# Side-chain substitutions in a minibinder against a phage XkdN-like protein

The target is a phage XkdN-like protein from Psychrobacter.

Target sequence: MKKIETKGVLDKAAILAFASNSALKVEKIELSEMGGEVYIKELTAGEREALEKQMQSQTDKNAVRATVFVHSVCNADGELMFNVEDIEAIKQLPSRPVIKVFNRSNEINGITPEQVDTAEKNS

Starting binder: SVKKEKKKFKKLKKKIKKLMKKAEKIFKESKDPPSNPALTIYYFLKGYEASIDDYIKALKKPSKEIEKIIKNLKKIIKLYEKHLKILEKAVKK

Here is the predicted structure of the unmutated complex.
């Protein structure tokens, strides 16, 4: 078992090493309704911000899930397969694969930051 | 039973709508922030609301898979409720 050692305050080198040494998840997901599989990627902080901005420009609730789809679905190398112009086409897909991608992407990316938990400080 | 599971979904949808109203209120009180976390939560909840609508439409028979989906939705909603409470405190000073 490996234990992460800390020196207290993180410096620039430690933060950048953490970012560069983390292989962001690229997870295979079966879309049997479409007869195949795709991958879903873990987003960087910048990619997450881009997703959030794009969602905020959508007025249609079905566009929200399609927006997550186009920002998350990638090939095995983590290269996105879609762009924002594809959102309307993704809205035409059966709901089940879109829901599956939405849920899994949110699980990988939407579970959340410890900073939300510290606001109350225990008891 | 299908009727029981649909009722659970409708209850979750009602809670989501309540949290969306709370998120909207927090955003309005924050006044013109560039990237408001409450607005982001609002949109994620909107996506879950649409998913519940689709689950209800597709529900044919009860299953352990459906009960697992309901359980996971409850956890997600509770997490967002916790986040909104924190954001609400921050806006009120």
């Amino acid at each position: 078992m490996k234990k992460i050692e800390t020196k207290g305050v993180l410096d620039k080198a430690a933060i950048l090493a953490f970012a560069s040494n983390s292989a962001l998840k690229v997870e295979k997901i079966e879309l049997s309704e479409m007869g195949g599989e795709v991958y879903i990627k873990e987003l960087t902080a910048g990619e997450r911000e881009a997703l959030e901005k794009q969602m905020q420009s959508q007025t249609d609730k079905n566009a929200v899930r399609a927006t997550v789809f186009v920002h998350s679905v990638c090939n095995a190398d983590g290269e996105l397969m879609f762009n924002v112009e594809d959102i309307e086409a993704i809205k035409q897909l059966p709901s089940r694969p879109v829901i599956k991608v939405f849920n899994r992407s949110n699980e990988i990316n939407g579970i959340t930051p410890e900073q939300v938990d510290t606001a109350e400080k225990n008891s | 039973s299908v009727k029981k599971e649909k009722k659970k979904f409708k209850k979750l949808k009602k809670k989501i709508k309540k949290l969306m109203k709370k998120a909207e209120k927090i955003f309005k009180e924050s006044k013109d922030p560039p990237s408001n976390p409450a607005l982001t939560i609002y949109y994620f909840l909107k996506g879950y609301e649409a998913s519940i609508d689709d689950y209800i439409k597709a529900l044919k028979k009860p299953s352990k898979e459906i009960e697992k989906i309901i359980k996971n939705l409850k956890k997600i909603i509770k997490l967002y409720e916790k986040h909104l409470k924190i954001l609400e405190k921050a806006v009120k000073k």

Every structure here is a model, and every statement about binding is a prediction drawn from a modeled interface, not a measurement.

## Tyr43His, Gly47Tyr and Ile86Trp

The first mutant of the binder has histidine in place of Tyr43, tyrosine in place of Gly47 and tryptophan in place of Ile86. Predicted affinity falls sharply, and no reliable binding position emerges.

In the starting design, Tyr43 on helix 2 rests against target Met55 and Gln56, while Ile86 on helix 3 meets target Val116. Gly47, also on helix 2, grazes target Val64, Arg65 and Phe102. A ring may not fit where glycine already reaches the target, though any of the three substitutions could contribute.

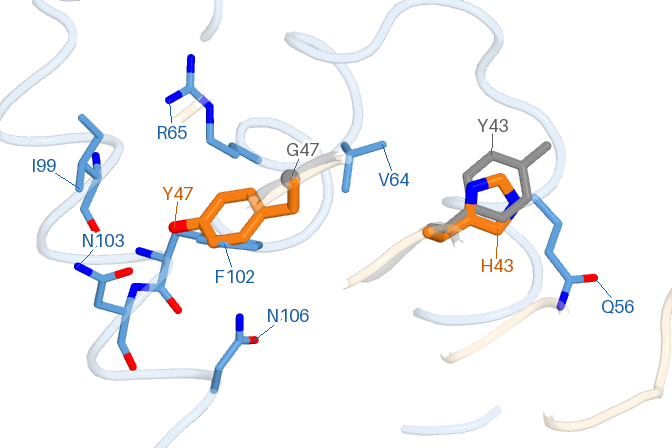
Tyrosine in place of Gly47 and histidine in place of Tyr43, overlaid on the earlier pose, with old side chains gray, new ones orange and target residues, including Gln56, Val64 and Phe102, blue. Dashes in these pictures mark polar contacts in a single prediction; the description keeps to bonds found in a majority of the models.

## Ser51Leu and Tyr55Gln

With leucine in place of Ser51 and glutamine in place of Tyr55, predicted affinity drops steeply. Both original helix 2 residues lie against target Ile99, and Ser51 also hydrogen-bonds to target Arg65. Leucine cannot make that bond, and glutamine offers less nonpolar surface than tyrosine. Either loss could matter, but the mutant's placement is too uncertain to tell.

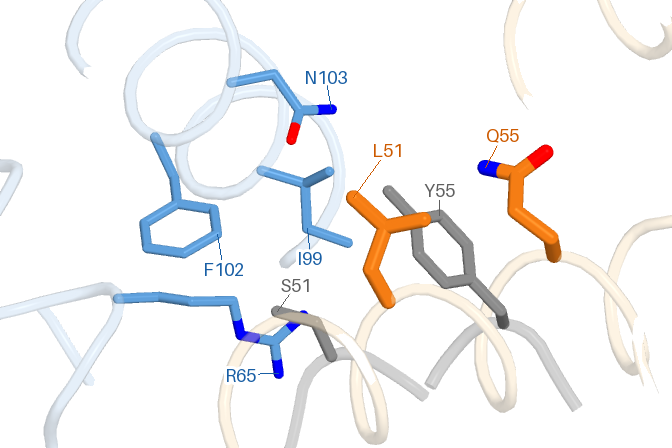
Leucine in place of Ser51 and glutamine in place of Tyr55, with target Arg65 and Ile99.

## Asn36Lys and Phe44Asn

Lysine in place of Asn36, together with asparagine in place of Phe44, raises predicted affinity. This mutant becomes the best design so far.

Both sites are on helix 2. Asn36 has no stable partner, whereas Lys36 forms a salt bridge with target Glu49. Phe44 lies against target Met55, Phe102 and Asn106, and the smaller Asn44 only brushes that area. Elsewhere, the binder's own Glu49 pairs with target Lys61, although binder Lys13 brings a like charge near that lysine. The new salt bridges may outweigh the lost packing, but neither substitution is tested alone.

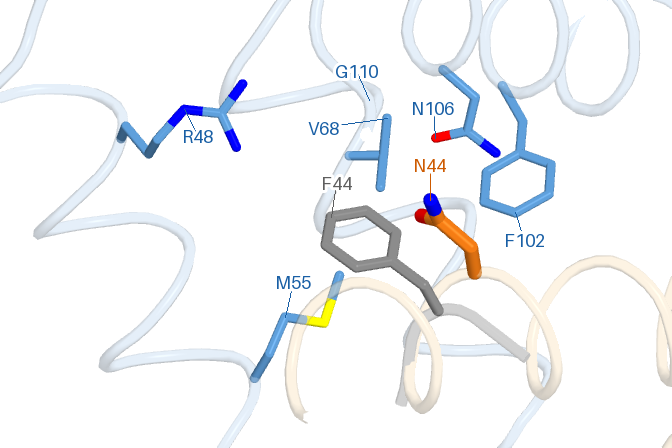
Asparagine in place of Phe44, with target Met55, Phe102 and Asn106.

## Tyr55Ser

Predicted affinity falls with serine in place of Tyr55. The tyrosine ring covers target Ile99, which the short serine scarcely reaches. A new backbone hydrogen bond between binder Ala90 and target Ser123 does not compensate. This lone substitution suggests that nonpolar contact with Ile99 is worth keeping.

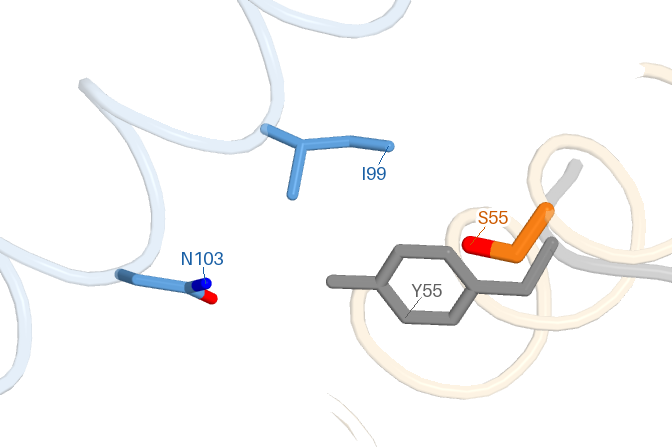
Serine in place of Tyr55, with target Ile99 and Asn103.

## Pro33Val, Gly47Phe and Ala50Trp

This mutant carries valine in place of Pro33, phenylalanine in place of Gly47 and tryptophan in place of Ala50. The fall in predicted affinity is large.

Pro33 lies in a loop without lasting target contact, while Ala50 on helix 2 sits against target Lys61 and Arg65. Two bulky rings a helical turn apart could hold the helix off the target. Without a dependable model of the complex, that crowding remains an inference.

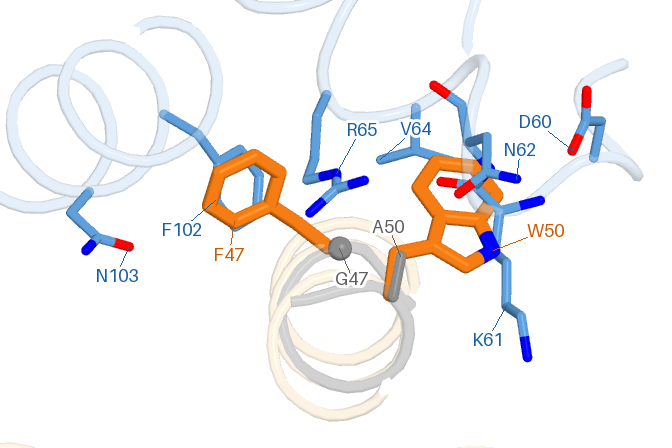
Tryptophan in place of Ala50 and phenylalanine in place of Gly47, overlaid on the earlier pose beside target Lys61, Arg65 and Phe102.

## Asn44Tyr

Tyrosine in place of Asn44 leaves predicted affinity essentially unchanged, so asparagine stays. The ring settles against target Phe102 and Asn106, which asparagine only skims. Filling this space apparently brings no net benefit.

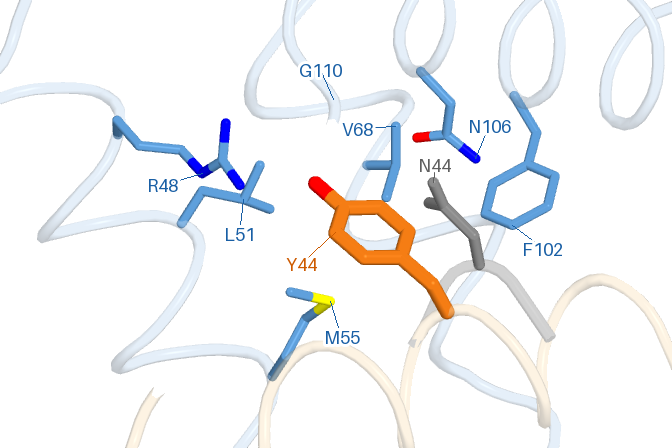
Tyrosine in place of Asn44, with target Phe102 and Asn106.

## Thr40Trp

With tryptophan in place of Thr40, predicted affinity holds about level, and threonine is retained. From helix 2, Thr40 touches target Ile111. Tryptophan keeps that contact and extends to target Arg48, Leu51 and Glu52, while binder Asn44 gains a hydrogen bond to target Asn106. The contacts do not explain why this broader footprint fails to help.

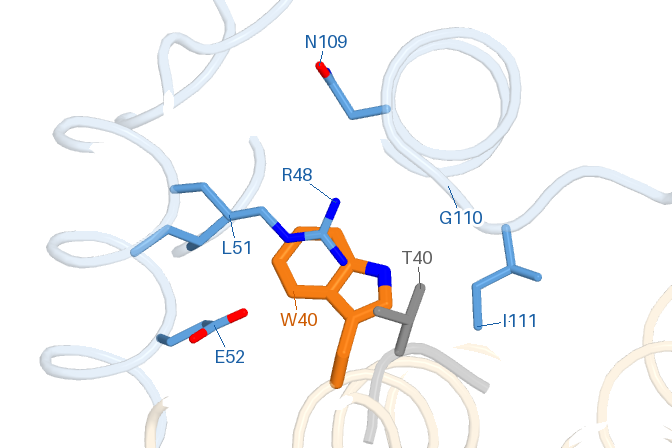
Tryptophan in place of Thr40, with target Arg48, Leu51, Glu52 and Ile111.

## Tyr43Leu, Gly47Asn and Ala50Pro

Leucine in place of Tyr43, asparagine in place of Gly47 and proline in place of Ala50 together lower predicted affinity greatly. The mutant cannot be placed reliably on the target.

In the best design so far, Tyr43 lies against target Leu51 and Met55, with Gly47 and Ala50 near target Arg65. Proline lacks the amide hydrogen needed for helical bonding and may distort helix 2. The lost ring at 43 and added bulk at 47 are also plausible causes.

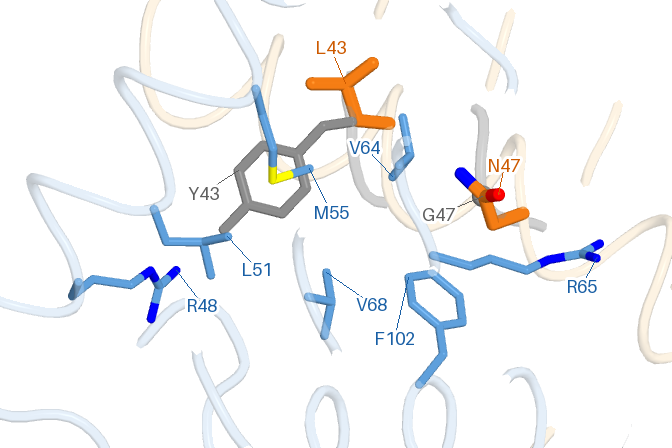
Leucine in place of Tyr43 and asparagine in place of Gly47, with target Leu51, Met55 and Val64.

## His83Tyr

Predicted affinity rises with tyrosine in place of His83, and the substitution is carried forward. On helix 3, histidine contacts target Ile111 and Val116. Tyrosine keeps both and adds target Pro113. Farther along, binder Leu87 now meets target Val116, and binder Ala90 touches target Glu120 and makes a backbone hydrogen bond to target Ser123. The larger ring seems to suit this nonpolar patch and may help seat the rest of the helix.

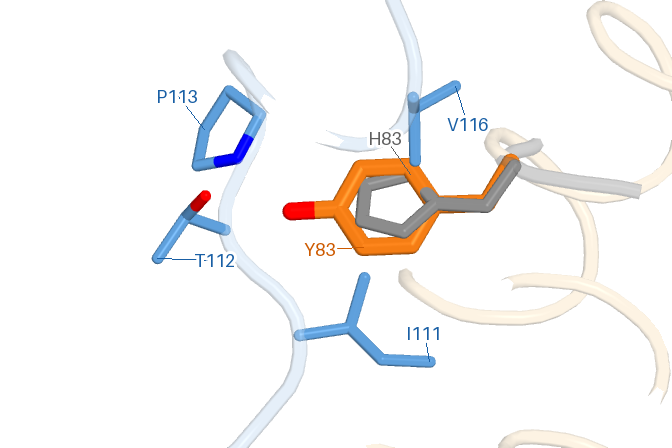
Tyrosine in place of His83, with target Ile111, Pro113 and Val116.

## Lys13Leu, Glu49Arg and Asp54Glu

Here the binder takes leucine in place of Lys13, arginine in place of Glu49 and glutamate in place of Asp54. Predicted affinity falls far below that of the best design so far.

Leu13 on helix 1 removes a positive charge near target Lys61, but Arg49 on helix 2 introduces another and gives up a salt bridge to that lysine. Binder Ala50 loses touch with it too. Glu54 preserves the bridge to target Arg65 and hydrogen-bonds to target Ser95. The charge reversal at 49 is thus a likely contributor, though it is not isolated.

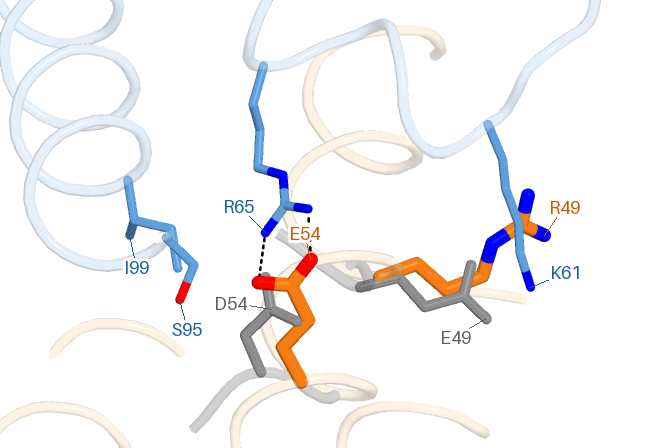
Glutamate in place of Asp54 and arginine in place of Glu49, with target Lys61, Arg65 and Ser95.

## Ala50Arg and Glu65Leu

Arginine in place of Ala50 and leucine in place of Glu65 bring a steep fall in predicted affinity. The binder shifts, and Arg50 finds no lasting partner where alanine touches target Lys61 and Arg65, perhaps because like charges repel. On helix 3, Leu65 cannot keep glutamate's salt bridge to target Arg96. The bridge from binder Glu49 to target Lys61 also disappears.

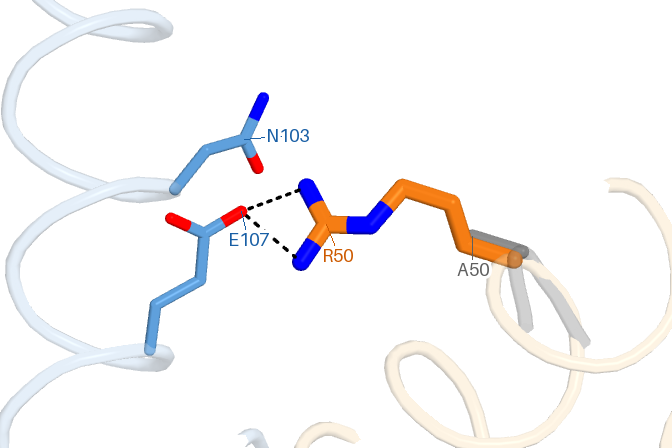
Arginine in place of Ala50, with the earlier binder overlaid on the new pose and target Asn103 and Glu107 drawn.

## Thr40Arg, Lys46His and Tyr48Arg

With arginine in place of Thr40, histidine in place of Lys46 and arginine in place of Tyr48, predicted affinity falls heavily, and no convincing complex forms in the model.

All three original helix 2 residues engage the target. Thr40 touches its Ile111, Lys46 lies along its Lys61 and Val64 and bonds to its Thr59 backbone, and Tyr48 meets its Phe102 and hydrogen-bonds to its Asn106. Charged arginines may be poor partners for nonpolar Ile111 and Phe102, but the effects cannot be separated.

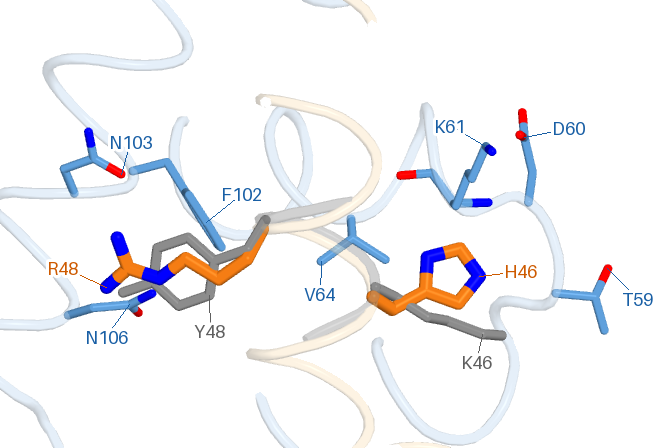
Histidine in place of Lys46 and arginine in place of Tyr48, overlaid on the earlier pose beside target Lys61, Phe102 and Asn106.

## Lys46Asp and Gly47Tyr

Aspartate in place of Lys46, paired with tyrosine in place of Gly47, sends predicted affinity sharply down and leaves the binding position unresolved. Aspartate lacks the long hydrocarbon stem that lysine can lay against target Lys61 and Val64. Tyrosine again demands room where glycine lies close to target Val64, Arg65 and Phe102, so crowding is once more a reasonable suspicion.

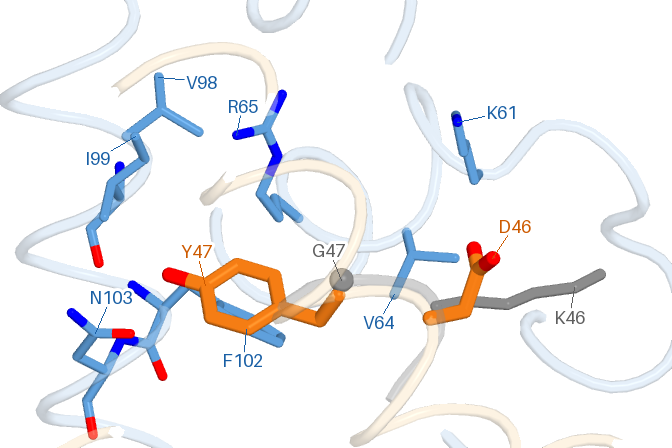
Aspartate in place of Lys46 and tyrosine in place of Gly47, overlaid on the earlier pose beside target Lys61, Val64 and Phe102.

## Ala50Gln, Ile86Val and Lys93Gln

This mutant combines glutamine in place of Ala50, valine in place of Ile86 and glutamine in place of Lys93. Predicted affinity rises, and all three pass into the best design so far.

Gln50 keeps alanine's contact with target Arg65 and hydrogen-bonds to the backbone of target Asn62. The binder shifts, so that its Tyr43 bonds to target Lys61 and touches target Val64, and its Asp54 reaches target Ile99. Target Lys61 loses both its bridge to binder Glu49 and its proximity to binder Lys13.

Val86 trades target Val116 for Ala119 while staying against Glu120, and terminal residue 93 has no steady partner in either form. A neutral amide that can bond within a positively charged patch is an attractive explanation, but this mutant alone cannot establish it.

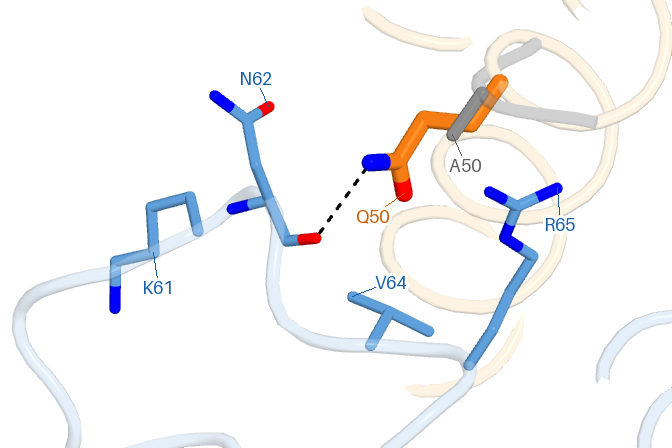
Glutamine in place of Ala50, with target Lys61, Asn62 and Arg65.

## Asn44Phe, Gln50Ala and Asp54Glu

Phenylalanine in place of Asn44, alanine in place of Gln50 and glutamate in place of Asp54 produce a large drop in predicted affinity.

Phe44 nestles among target Arg48, Met55, Phe102 and Asn106. However, Ala50 loses the bond to target Asn62, and Glu54 here makes no salt bridge to target Arg65. Binder Lys36 also loses its bridge, by now to target Glu52, and binder Thr40 and Ile41 leave target Ile111. The added aromatic packing apparently cannot repay these losses.

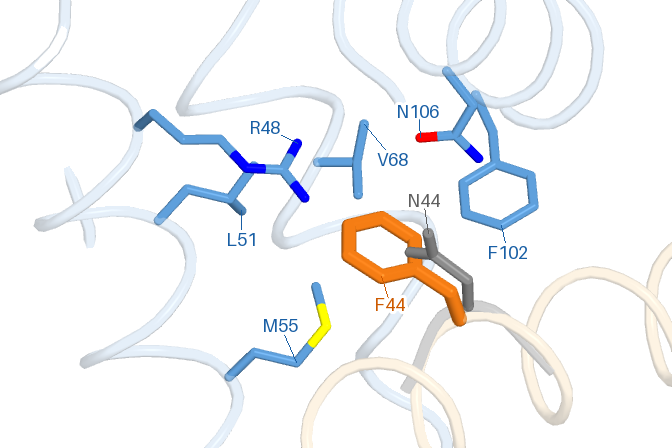
Phenylalanine in place of Asn44, with target Arg48, Met55, Phe102 and Asn106.

## Gln50Asn and Ala58Gly

With asparagine in place of Gln50 and glycine in place of Ala58, predicted affinity hardly moves, and neither is adopted. Asn50 still hydrogen-bonds to target Asn62, although binder Tyr43 loses its bond to target Lys61 and binder Asp54 leaves target Ile99. Position 58 on helix 2 has no persistent contact either way. The shorter amide appears to be an adequate stand-in.

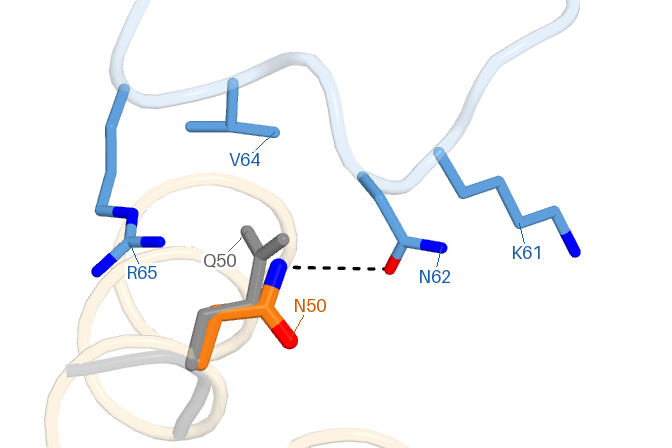
Asparagine in place of Gln50, with target Asn62 and Arg65.

## Glu65Val

Valine in place of Glu65 makes little difference to predicted affinity, and glutamate remains. The salt bridge to target Arg96 vanishes, so it seems dispensable, as ion pairs often are when water competes for their charges. By inference, the earlier fall with Arg50 and Leu65 owes more to the arginine.

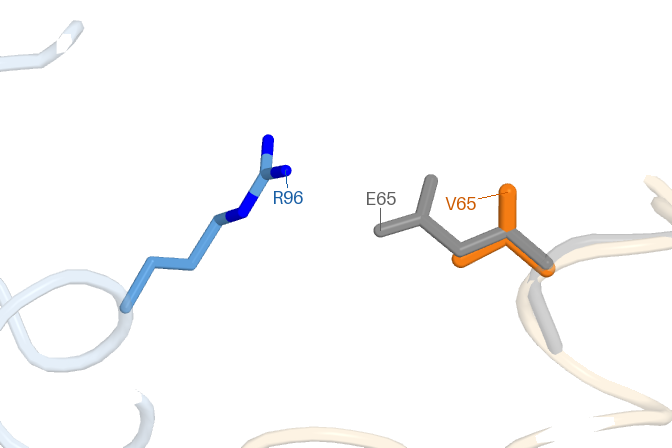
Valine in place of Glu65, with target Arg96.

## Gln50Ala and Ile76Val

Alanine in place of Gln50 and valine in place of Ile76 lower predicted affinity. Ala50 rests against target Lys61 and Arg65 but offers no bond to target Asn62. The binder shifts, and its Tyr43 loses hydrogen bonds to target Lys61 and the target Met55 backbone. Binder Glu49 regains its bridge to Lys61, with binder Lys13 again close by.

Position 76 on helix 3 makes no stable target contact. This points toward the lost glutamine as the cause, although valine could have an effect within the binder.

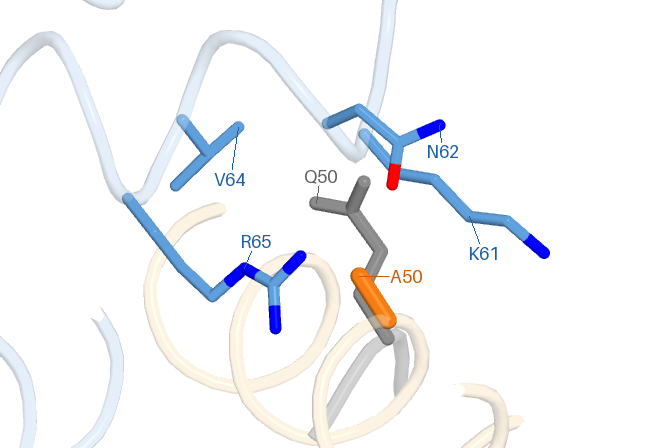
Alanine in place of Gln50, with target Lys61, Asn62 and Arg65.

## The resulting design

The best design overall has lysine in place of Asn36, asparagine in place of Phe44, glutamine in place of Ala50, tyrosine in place of His83, valine in place of Ile86 and glutamine in place of Lys93. Its predicted affinity is far above that of the starting binder, and its interface is modeled with confidence.

Final sequence: SVKKEKKKFKKLKKKIKKLMKKAEKIFKESKDPPSKPALTIYYNLKGYEQSIDDYIKALKKPSKEIEKIIKNLKKIIKLYEKYLKVLEKAVKQ

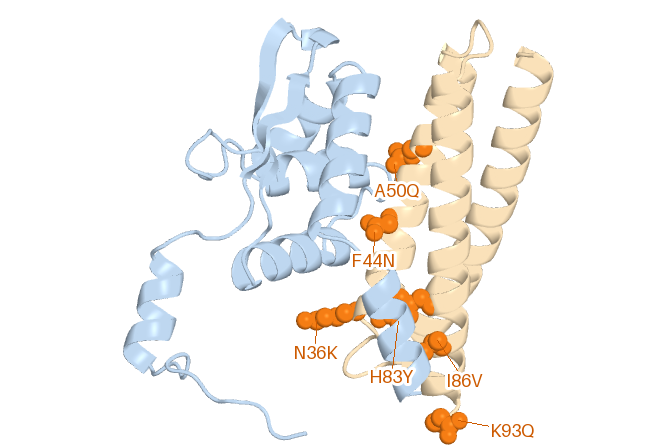
The final complex, with the target pale blue, the binder pale orange and side chains that differ from the start as orange spheres.

## What this target wants from a binder

On helix 2, the predictions favor tyrosines at 43, 48 and 55, lying against target Met55, Phe102 and Ile99 respectively, though only Tyr55 is tested alone. They also favor a neutral amide at 50 that bonds to target Asn62. The preferred design keeps Ser51 and Asp54 as polar partners for target Arg65, Lys46 along target Lys61 and Val64, and Lys36 paired with target Glu52.

On helix 3, the clearest predicted preference is tyrosine over histidine at 83. It joins binder Leu79 and Tyr80 on the nonpolar patch around target Ile111 and Val116, while binder Lys82 bridges to target Asp117 and Glu120.

The predictions argue against enlarging Gly47, placing tryptophan, proline or arginine at 50, or reversing the charge at 49, although all these warnings come from combined substitutions. A ring at 40 or 44 adds contacts without a predicted gain, and the salt bridge from binder Glu65 appears optional.